The target is the bacterial 50S ribosomal protein L29, with the sequence: MAEELEHRLADDDAALTLDDVIGLLEGEIERLKTALQTYRLLDHPRKAEIIRWHVRNLDARQDRLDELRAMLLARRDVH

The starting nanobody, numbered sequentially along its chain, is: QVQLQESGGGLVQAGGSLRLSCAASGRSLSSYWIGWFRQAPGKEREFVATVNWSDGSTVYADFVKGRFTLSRDNAKNMVYLQMNSLKPEDTAVYYCGAGRFWGRIISADEVLYWGQGTQVTVSS

All structures and binding outcomes here are computed predictions, untested by experiment.

The first design carries p.Tyr32Asn/p.Arg100Ser. In the starting nanobody, the initial template, Tyr32 of CDR1 hydrogen-bonds to target Asp59, while Arg100 of CDR3 forms salt bridges with target Asp59 and Asp63, bonds to the Asp59 backbone and rests against Gln62. Predicted affinity falls sharply, and no reliable complex emerges. Two short, neutral side chains probably cannot serve this acidic stretch of helix.

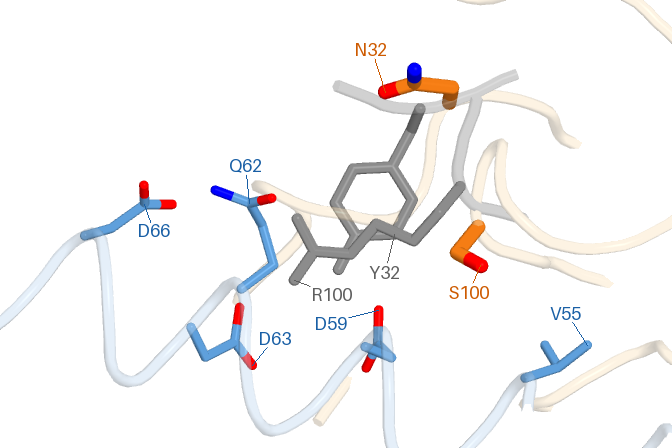
Positions of p.Tyr32Asn/p.Arg100Ser near target Asp59 and Asp63, with old side chains gray, new ones orange and target residues blue. Only one of the repeated predictions is pictured each time, with dashes for its possible hydrogen bonds; the description keeps to bonds found in a majority of the models.

The substitutions p.Asp109Ser/p.Glu110Val/p.Leu112Trp alter CDR3. Asp109 pairs with target Arg52 and touches Ala48, Glu110 pairs with target Arg40 and touches Ile51 and Val55, and Leu112 lies against target Val55, Arg56 and Asp59. The predicted effect is strongly negative. The binder cannot be placed with confidence, perhaps because two salt bridges go as a bulky ring arrives.

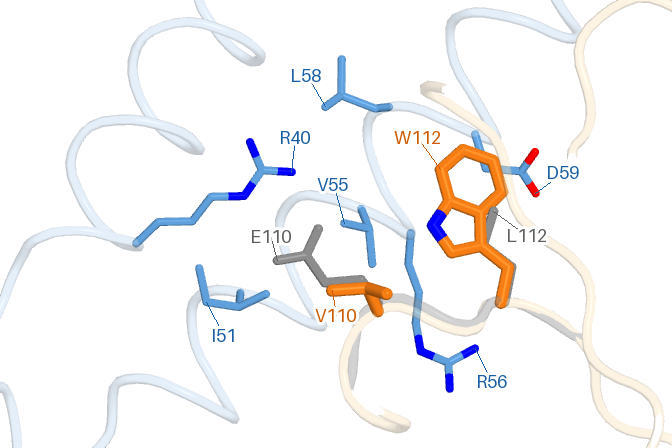
View of p.Glu110Val/p.Leu112Trp on the template's pose, with target Arg40, Val55 and Arg56.

In p.Arg104Leu/p.Tyr113Gln, the outgoing Arg104 presses against the like-charged target Arg40, and Tyr113 contacts and hydrogen-bonds to target Asp59. The pair is predicted to be tolerated, and the template stands. Leu104 and Gln113 only graze those partners, and binder Tyr32 loses its bond to Asp59. Relief of repulsion may offset the lost bonds.

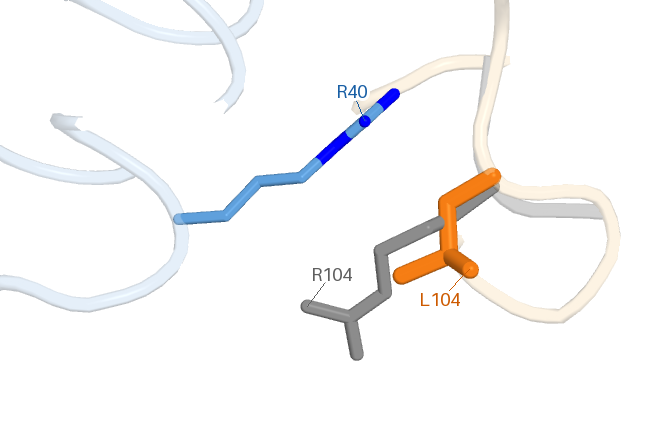
The substitution p.Arg104Leu beside target Arg40.

Next comes p.Arg100Gln/p.Phe101Leu/p.Glu110Asp. Arg100 and Glu110 supply salt bridges to target Asp59/Asp63 and Arg40 respectively, whereas Phe101 has no stable contact. The combination is predicted to be severely damaging, leaving no dependable pose. Glutamine can hydrogen-bond but lacks arginine's charge, a plausible cause that this design does not isolate.

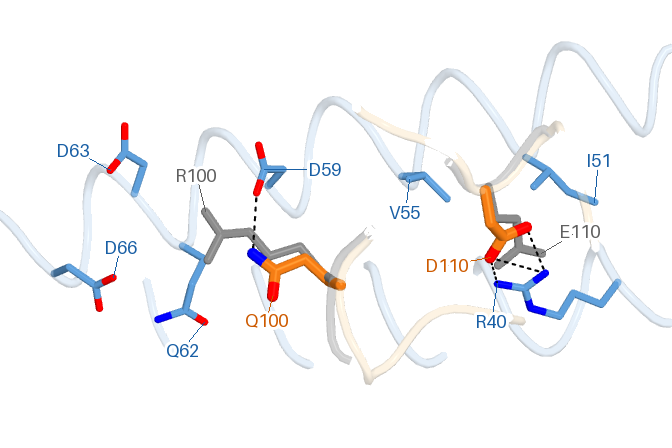
Close-up of p.Arg100Gln/p.Glu110Asp with target Arg40, Asp59 and Asp63.

With p.Asp109Gln/p.Tyr113Gln, the residues replaced are the salt-bridge partner of target Arg52 and a hydrogen-bond partner of target Asp59. Predicted affinity falls. Gln109 retains only the contact with target Ala48, Gln113 disengages, binder Tyr32 releases Asp59, and binder Leu112 leaves target Arg56. Since p.Tyr113Gln was tolerated in another pairing, the lost charge at 109 may explain the difference.

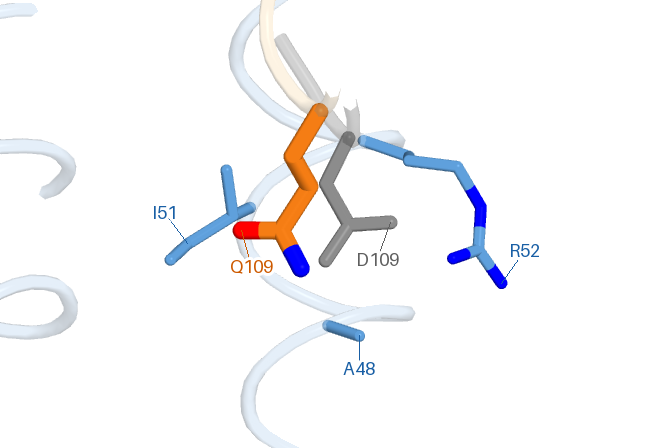
The substitution p.Asp109Gln near target Ala48, Ile51 and Arg52.

The design p.Phe101Asn/p.Leu112Val changes the noncontacting Phe101 and the leucine that covers target Val55, Arg56 and Asp59. It is predicted to be advantageous and becomes the template. Val112 preserves those contacts, Asn101 makes no steady ones, and binder Arg27 settles against target Asp63. Valine appears large enough for this surface, but the contacts do little to explain the gain.

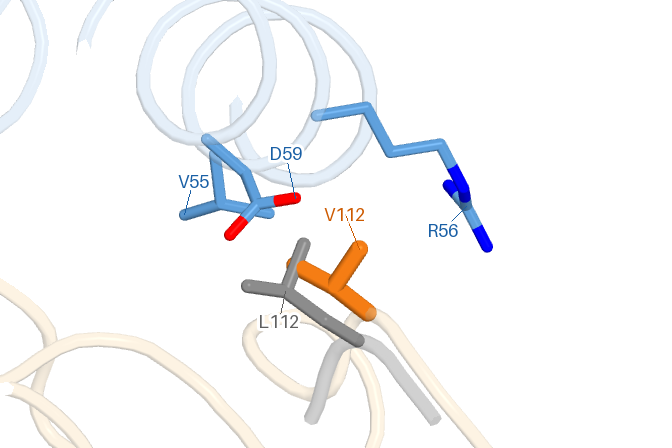
The substitution p.Leu112Val against target Val55, Arg56 and Asp59.

On this template, p.Asn52Ser/p.Ile106Pro/p.Glu110Asp replaces two noncontacting residues, in CDR2 and CDR3, and the glutamate touching target Arg40, Ile51 and Val55. The predicted effect is neutral, so none is retained. Asp110 keeps only the Arg40 salt bridge, and binder Trp102 gains target Leu36, while binder Arg27, Val112 and Tyr113 each lose some packing. Charge at 110 seems to matter more than length.

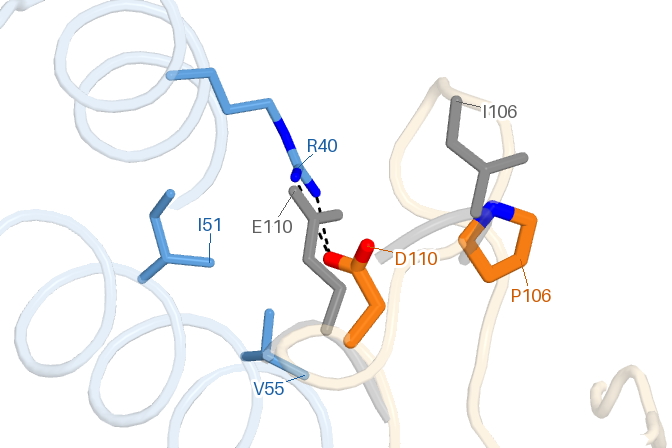
View of p.Ile106Pro/p.Glu110Asp with target Arg40, Ile51 and Val55.

A related design, p.Arg104Ser/p.Ile106Pro/p.Glu110Asp, repeats two of those substitutions and replaces the binder arginine lying close to target Arg40. Predicted affinity rises, and all three enter the template. Ser104 nestles against Arg40, and the other contacts shift as in the preceding design. That comparison points to position 104, where serine probably removes repulsion beside the Asp110 salt bridge, although binder position 52 also differs.

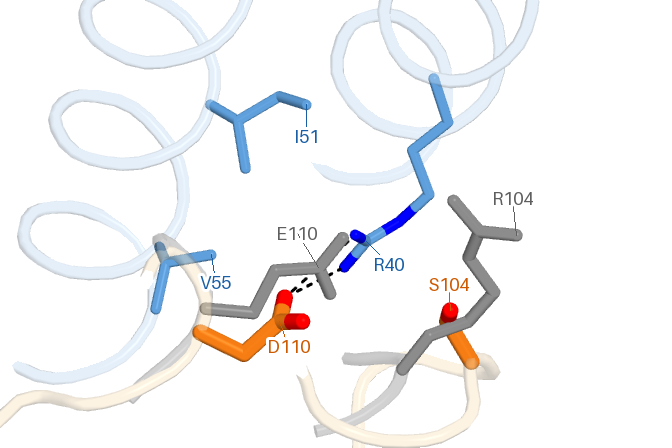
View of p.Arg104Ser/p.Glu110Asp with target Arg40, Ile51 and Val55.

Two aromatic residues change in p.Tyr32His/p.Trp102Gln. Tyr32 bonds to target Asp59, and Trp102 spreads across target Lys33, Leu36, Val55, Leu58 and Gln62. The predicted effect is negative. His32 maintains the hydrogen bond, but Gln102 has no lasting contact. Losing the indole's cover over a largely nonpolar patch is the likelier cause, despite added packing by binder Arg27 and Arg100.

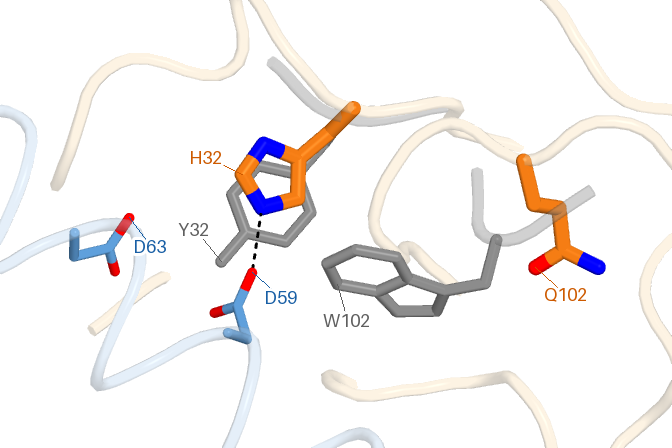
The substitutions p.Tyr32His/p.Trp102Gln, with the template overlaid on the new pose and target Asp59 and Asp63 drawn.

Neither residue replaced in p.Ser28Tyr/p.Ile105Ser, one in CDR1 and one in CDR3, steadily touches the target. Predicted affinity is essentially unchanged, as is the template. Tyr28 reaches target Asp66 and Ser105 stays free. Binder Gln1 gains a backbone hydrogen bond with target Asp63, and binder Val112 and Tyr113 recover packing, so extra contacts need not improve a prediction.

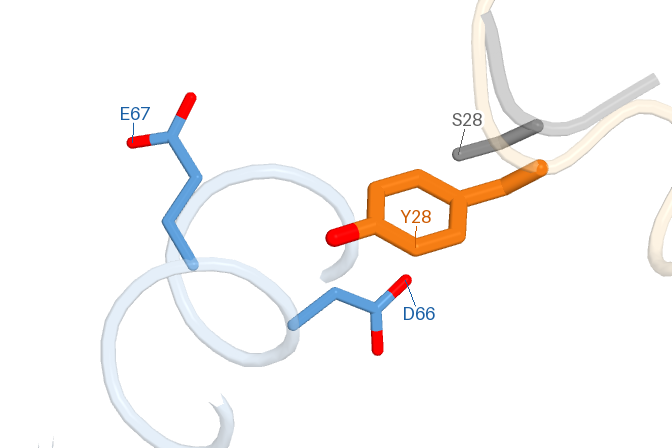
The substitution p.Ser28Tyr near target Asp66 and Glu67.

The pair p.Asp109Glu/p.Asp110Ser acts on the aspartates that bridge to target Arg52 and Arg40, the former also touching target Ala48 and Ile51. It is predicted to be damaging. Glu109 keeps the packing but not the salt bridge, and Ser110 offers Arg40 only a hydrogen bond. A new backbone bond from binder Trp102 to Arg40 apparently cannot replace two ion pairs.

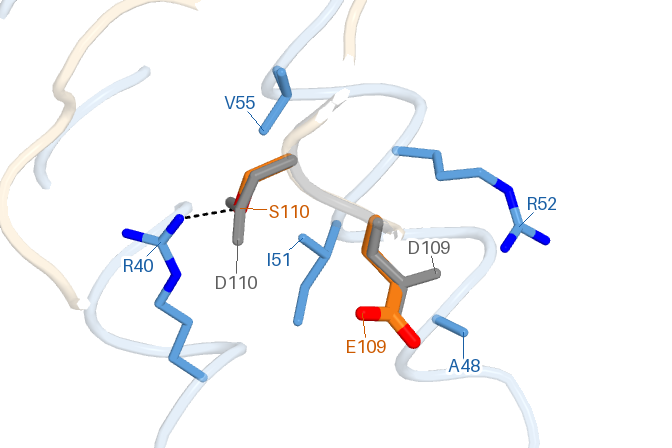
Close-up of p.Asp109Glu/p.Asp110Ser with target Arg40, Ala48 and Arg52.

In p.Tyr32Glu/p.Ser104Leu, the original residues hydrogen-bond to target Asp59 and rest against target Arg40, respectively. Predicted affinity drops steeply. Leu104 still meets Arg40, but Glu32 makes no stable contact, and binder Arg100 trades its bond to the Asp59 backbone for packing. Leucine at 104 was tolerated in an earlier pairing, so a carboxylate repelled by the acidic helix is the stronger suspect.

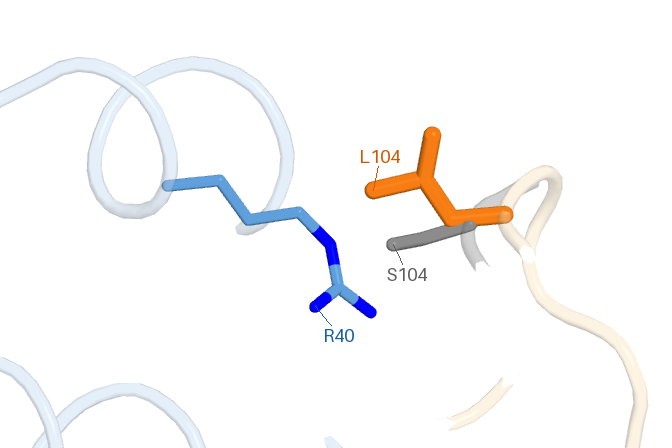
The substitution p.Ser104Leu beside target Arg40.

The design p.Arg100Thr/p.Asp109Glu replaces the arginine that now bridges target Asp59, Asp63 and Asp66, together with the partner of target Arg52. The predicted effect is strongly negative. The nanobody adopts another pose, with Thr100 beside target Arg40 and Val55, and Glu109 holding Arg52 through a backbone hydrogen bond. These charge pairs may therefore help set the binding orientation.

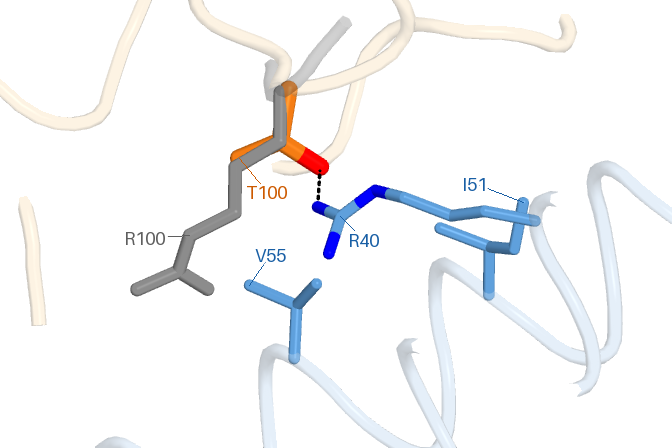
The substitution p.Arg100Thr near target Arg40 and Val55, with the template overlaid on the new pose.

With p.Tyr32Pro/p.Arg100Ser/p.Val111Ile, two partners of target Asp59 change alongside the noncontacting Val111. The set is predicted to be highly damaging. Again the pose shifts: Pro32 is disengaged, while Ser100 and Ile111 merely brush target Arg40 and Arg52. Proline cannot donate a hydrogen bond and serine has no charge, which probably leaves the acidic patch poorly matched.

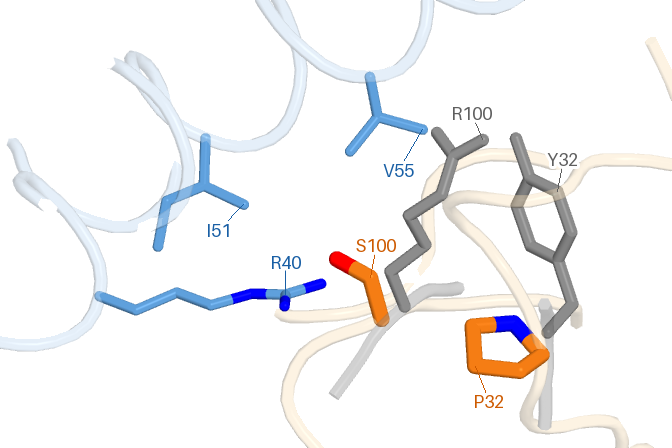
View of p.Tyr32Pro/p.Arg100Ser near target Arg40, Ile51 and Val55, with the template overlaid on the new pose.

Both residues altered by p.Ser104Arg/p.Asp110Asn face target Arg40, the serine through packing and the aspartate through a salt bridge. Predicted affinity falls substantially. Asn110 manages a hydrogen bond and Arg104 makes no steady contact, while binder Arg100 and Asp109 loosen their hold on target Asp59 and Arg52. Adding positive charge and removing negative charge likely both disfavor this basic site.

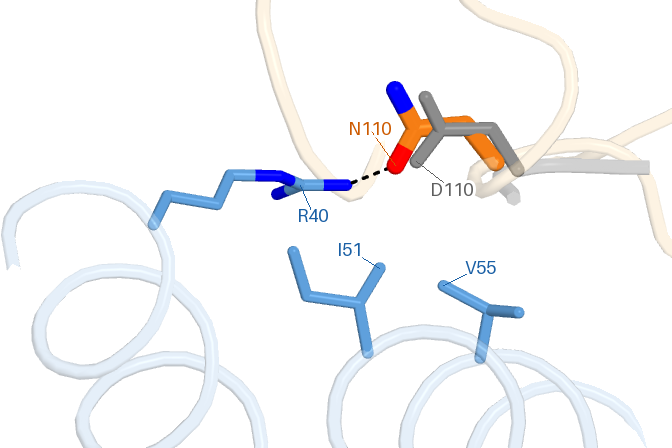
The substitution p.Asp110Asn near target Arg40, Ile51 and Val55.

The substitutions p.Trp33Ala/p.Ile105Ser shrink residues in CDR1 and CDR3 that have no stable target contact. The predicted effect is positive, and this design becomes the template. Neither new residue engages the target, but binder Ser28, Arg100 and Asn101 gain hydrogen bonds to target Asp66, Gln62 and Arg40, respectively. Arg100 gives up target Asp63, and binder Trp102 leaves target Lys33 and Leu36. Because p.Ile105Ser was neutral in another pairing, removal of the bulky Trp33 may be what lets the loops resettle.

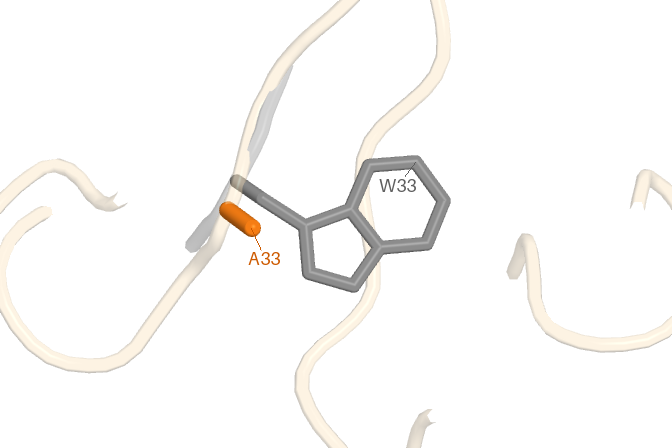
The substitution p.Trp33Ala, with no target residue near enough to draw.

In p.Tyr32Val/p.Asp109Glu/p.Asp110Gly, the outgoing residues engage target Asp59, Arg52 and Arg40, in that order. Predicted affinity declines steeply, and no trustworthy pose is found. Valine lacks the tyrosine hydroxyl, glycine lacks a charge, and glutamate has not reproduced the Arg52 salt bridge in earlier designs, so three anchors may weaken together.

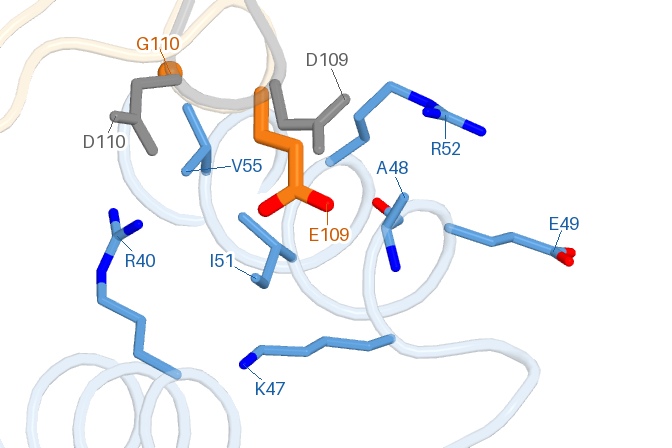
View of p.Asp109Glu/p.Asp110Gly on the template's pose, with target Arg40, Ala48 and Arg52.

The design p.Arg100Ile/p.Tyr113Ile replaces two hydrogen-bond donors to target Asp59, of which Arg100 also engages target Gln62 and Asp66. It is predicted to be severely damaging, and the binder's placement becomes uncertain. Isoleucine offers these polar groups neither charge nor side-chain hydrogen bonds, a probable mismatch.

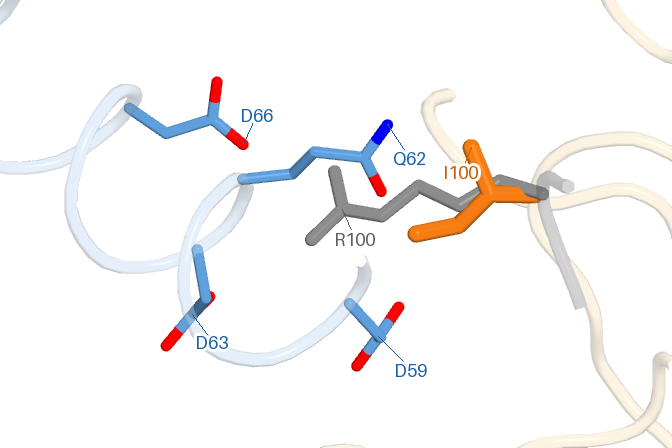
The substitution p.Arg100Ile on the template's pose, near target Asp59, Gln62 and Asp66.

In p.Arg100Trp/p.Asn101Ser, the same arginine changes with Asn101, which now touches target Leu58, hydrogen-bonds to Gln62 and makes a backbone bond with Arg40. The predicted effect is strongly negative, with no credible complex. Tryptophan supplies bulk without charge, and its result, like those of all other designs replacing Arg100, suggests that the cation matters.

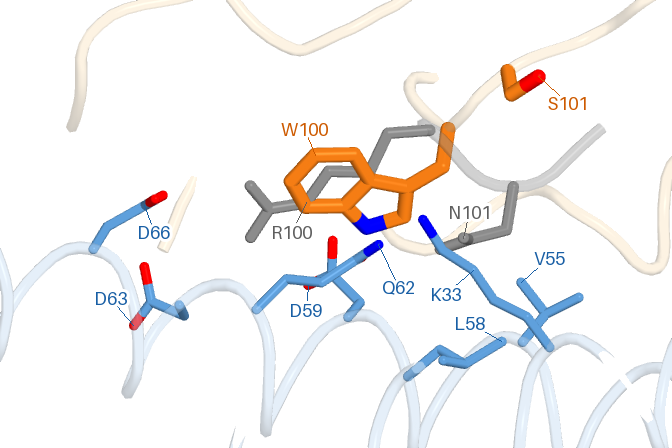
View of p.Arg100Trp/p.Asn101Ser on the template's pose, with target Leu58, Asp59 and Gln62.

The best design carries p.Trp33Ala/p.Phe101Asn/p.Arg104Ser/p.Ile105Ser/p.Ile106Pro/p.Glu110Asp/p.Leu112Val. Its interface is confidently modelled, and its predicted affinity is far above that of the starting nanobody. Its sequence is: QVQLQESGGGLVQAGGSLRLSCAASGRSLSSYAIGWFRQAPGKEREFVATVNWSDGSTVYADFVKGRFTLSRDNAKNMVYLQMNSLKPEDTAVYYCGAGRNWGSSPSADDVVYWGQGTQVTVSS

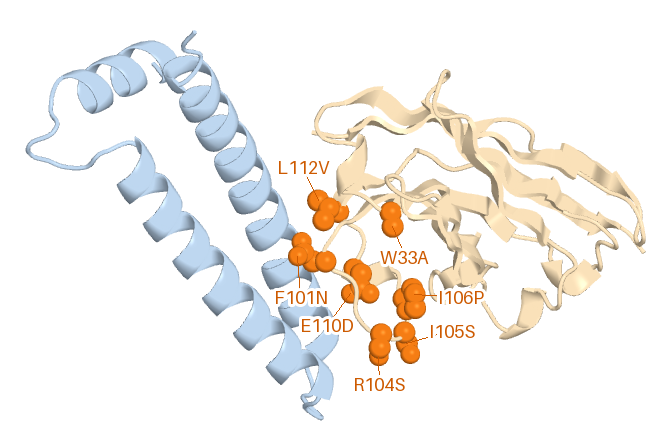
The whole final complex, with the target pale blue, the binder pale orange and side chains differing from the start as orange spheres.

Against this target, the predictions favor charge complementarity across the helices, mostly from CDR3. The acidic patch around target Asp59 and Asp66 calls for arginine at binder position 100, supported by hydrogen-bonding side chains such as Ser28, Tyr32, Asn101 and, less critically, Tyr113. Target Arg52 is best met by aspartate at 109, and target Arg40 by an acid at 110 with a small neutral neighbor at 104. Valine at 112 suffices to cover target Val55, Arg56 and Asp59, and small residues at binder positions 33 and 105 may help indirectly. Binder Trp102 seems worth keeping, although it is not among the final model's steady contacts. The predictions disfavor replacing Arg100, neutralizing either acid, lengthening Asp109, or placing like charges near target Arg40 or Asp59. Because substitutions were always combined, these individual preferences remain inferences.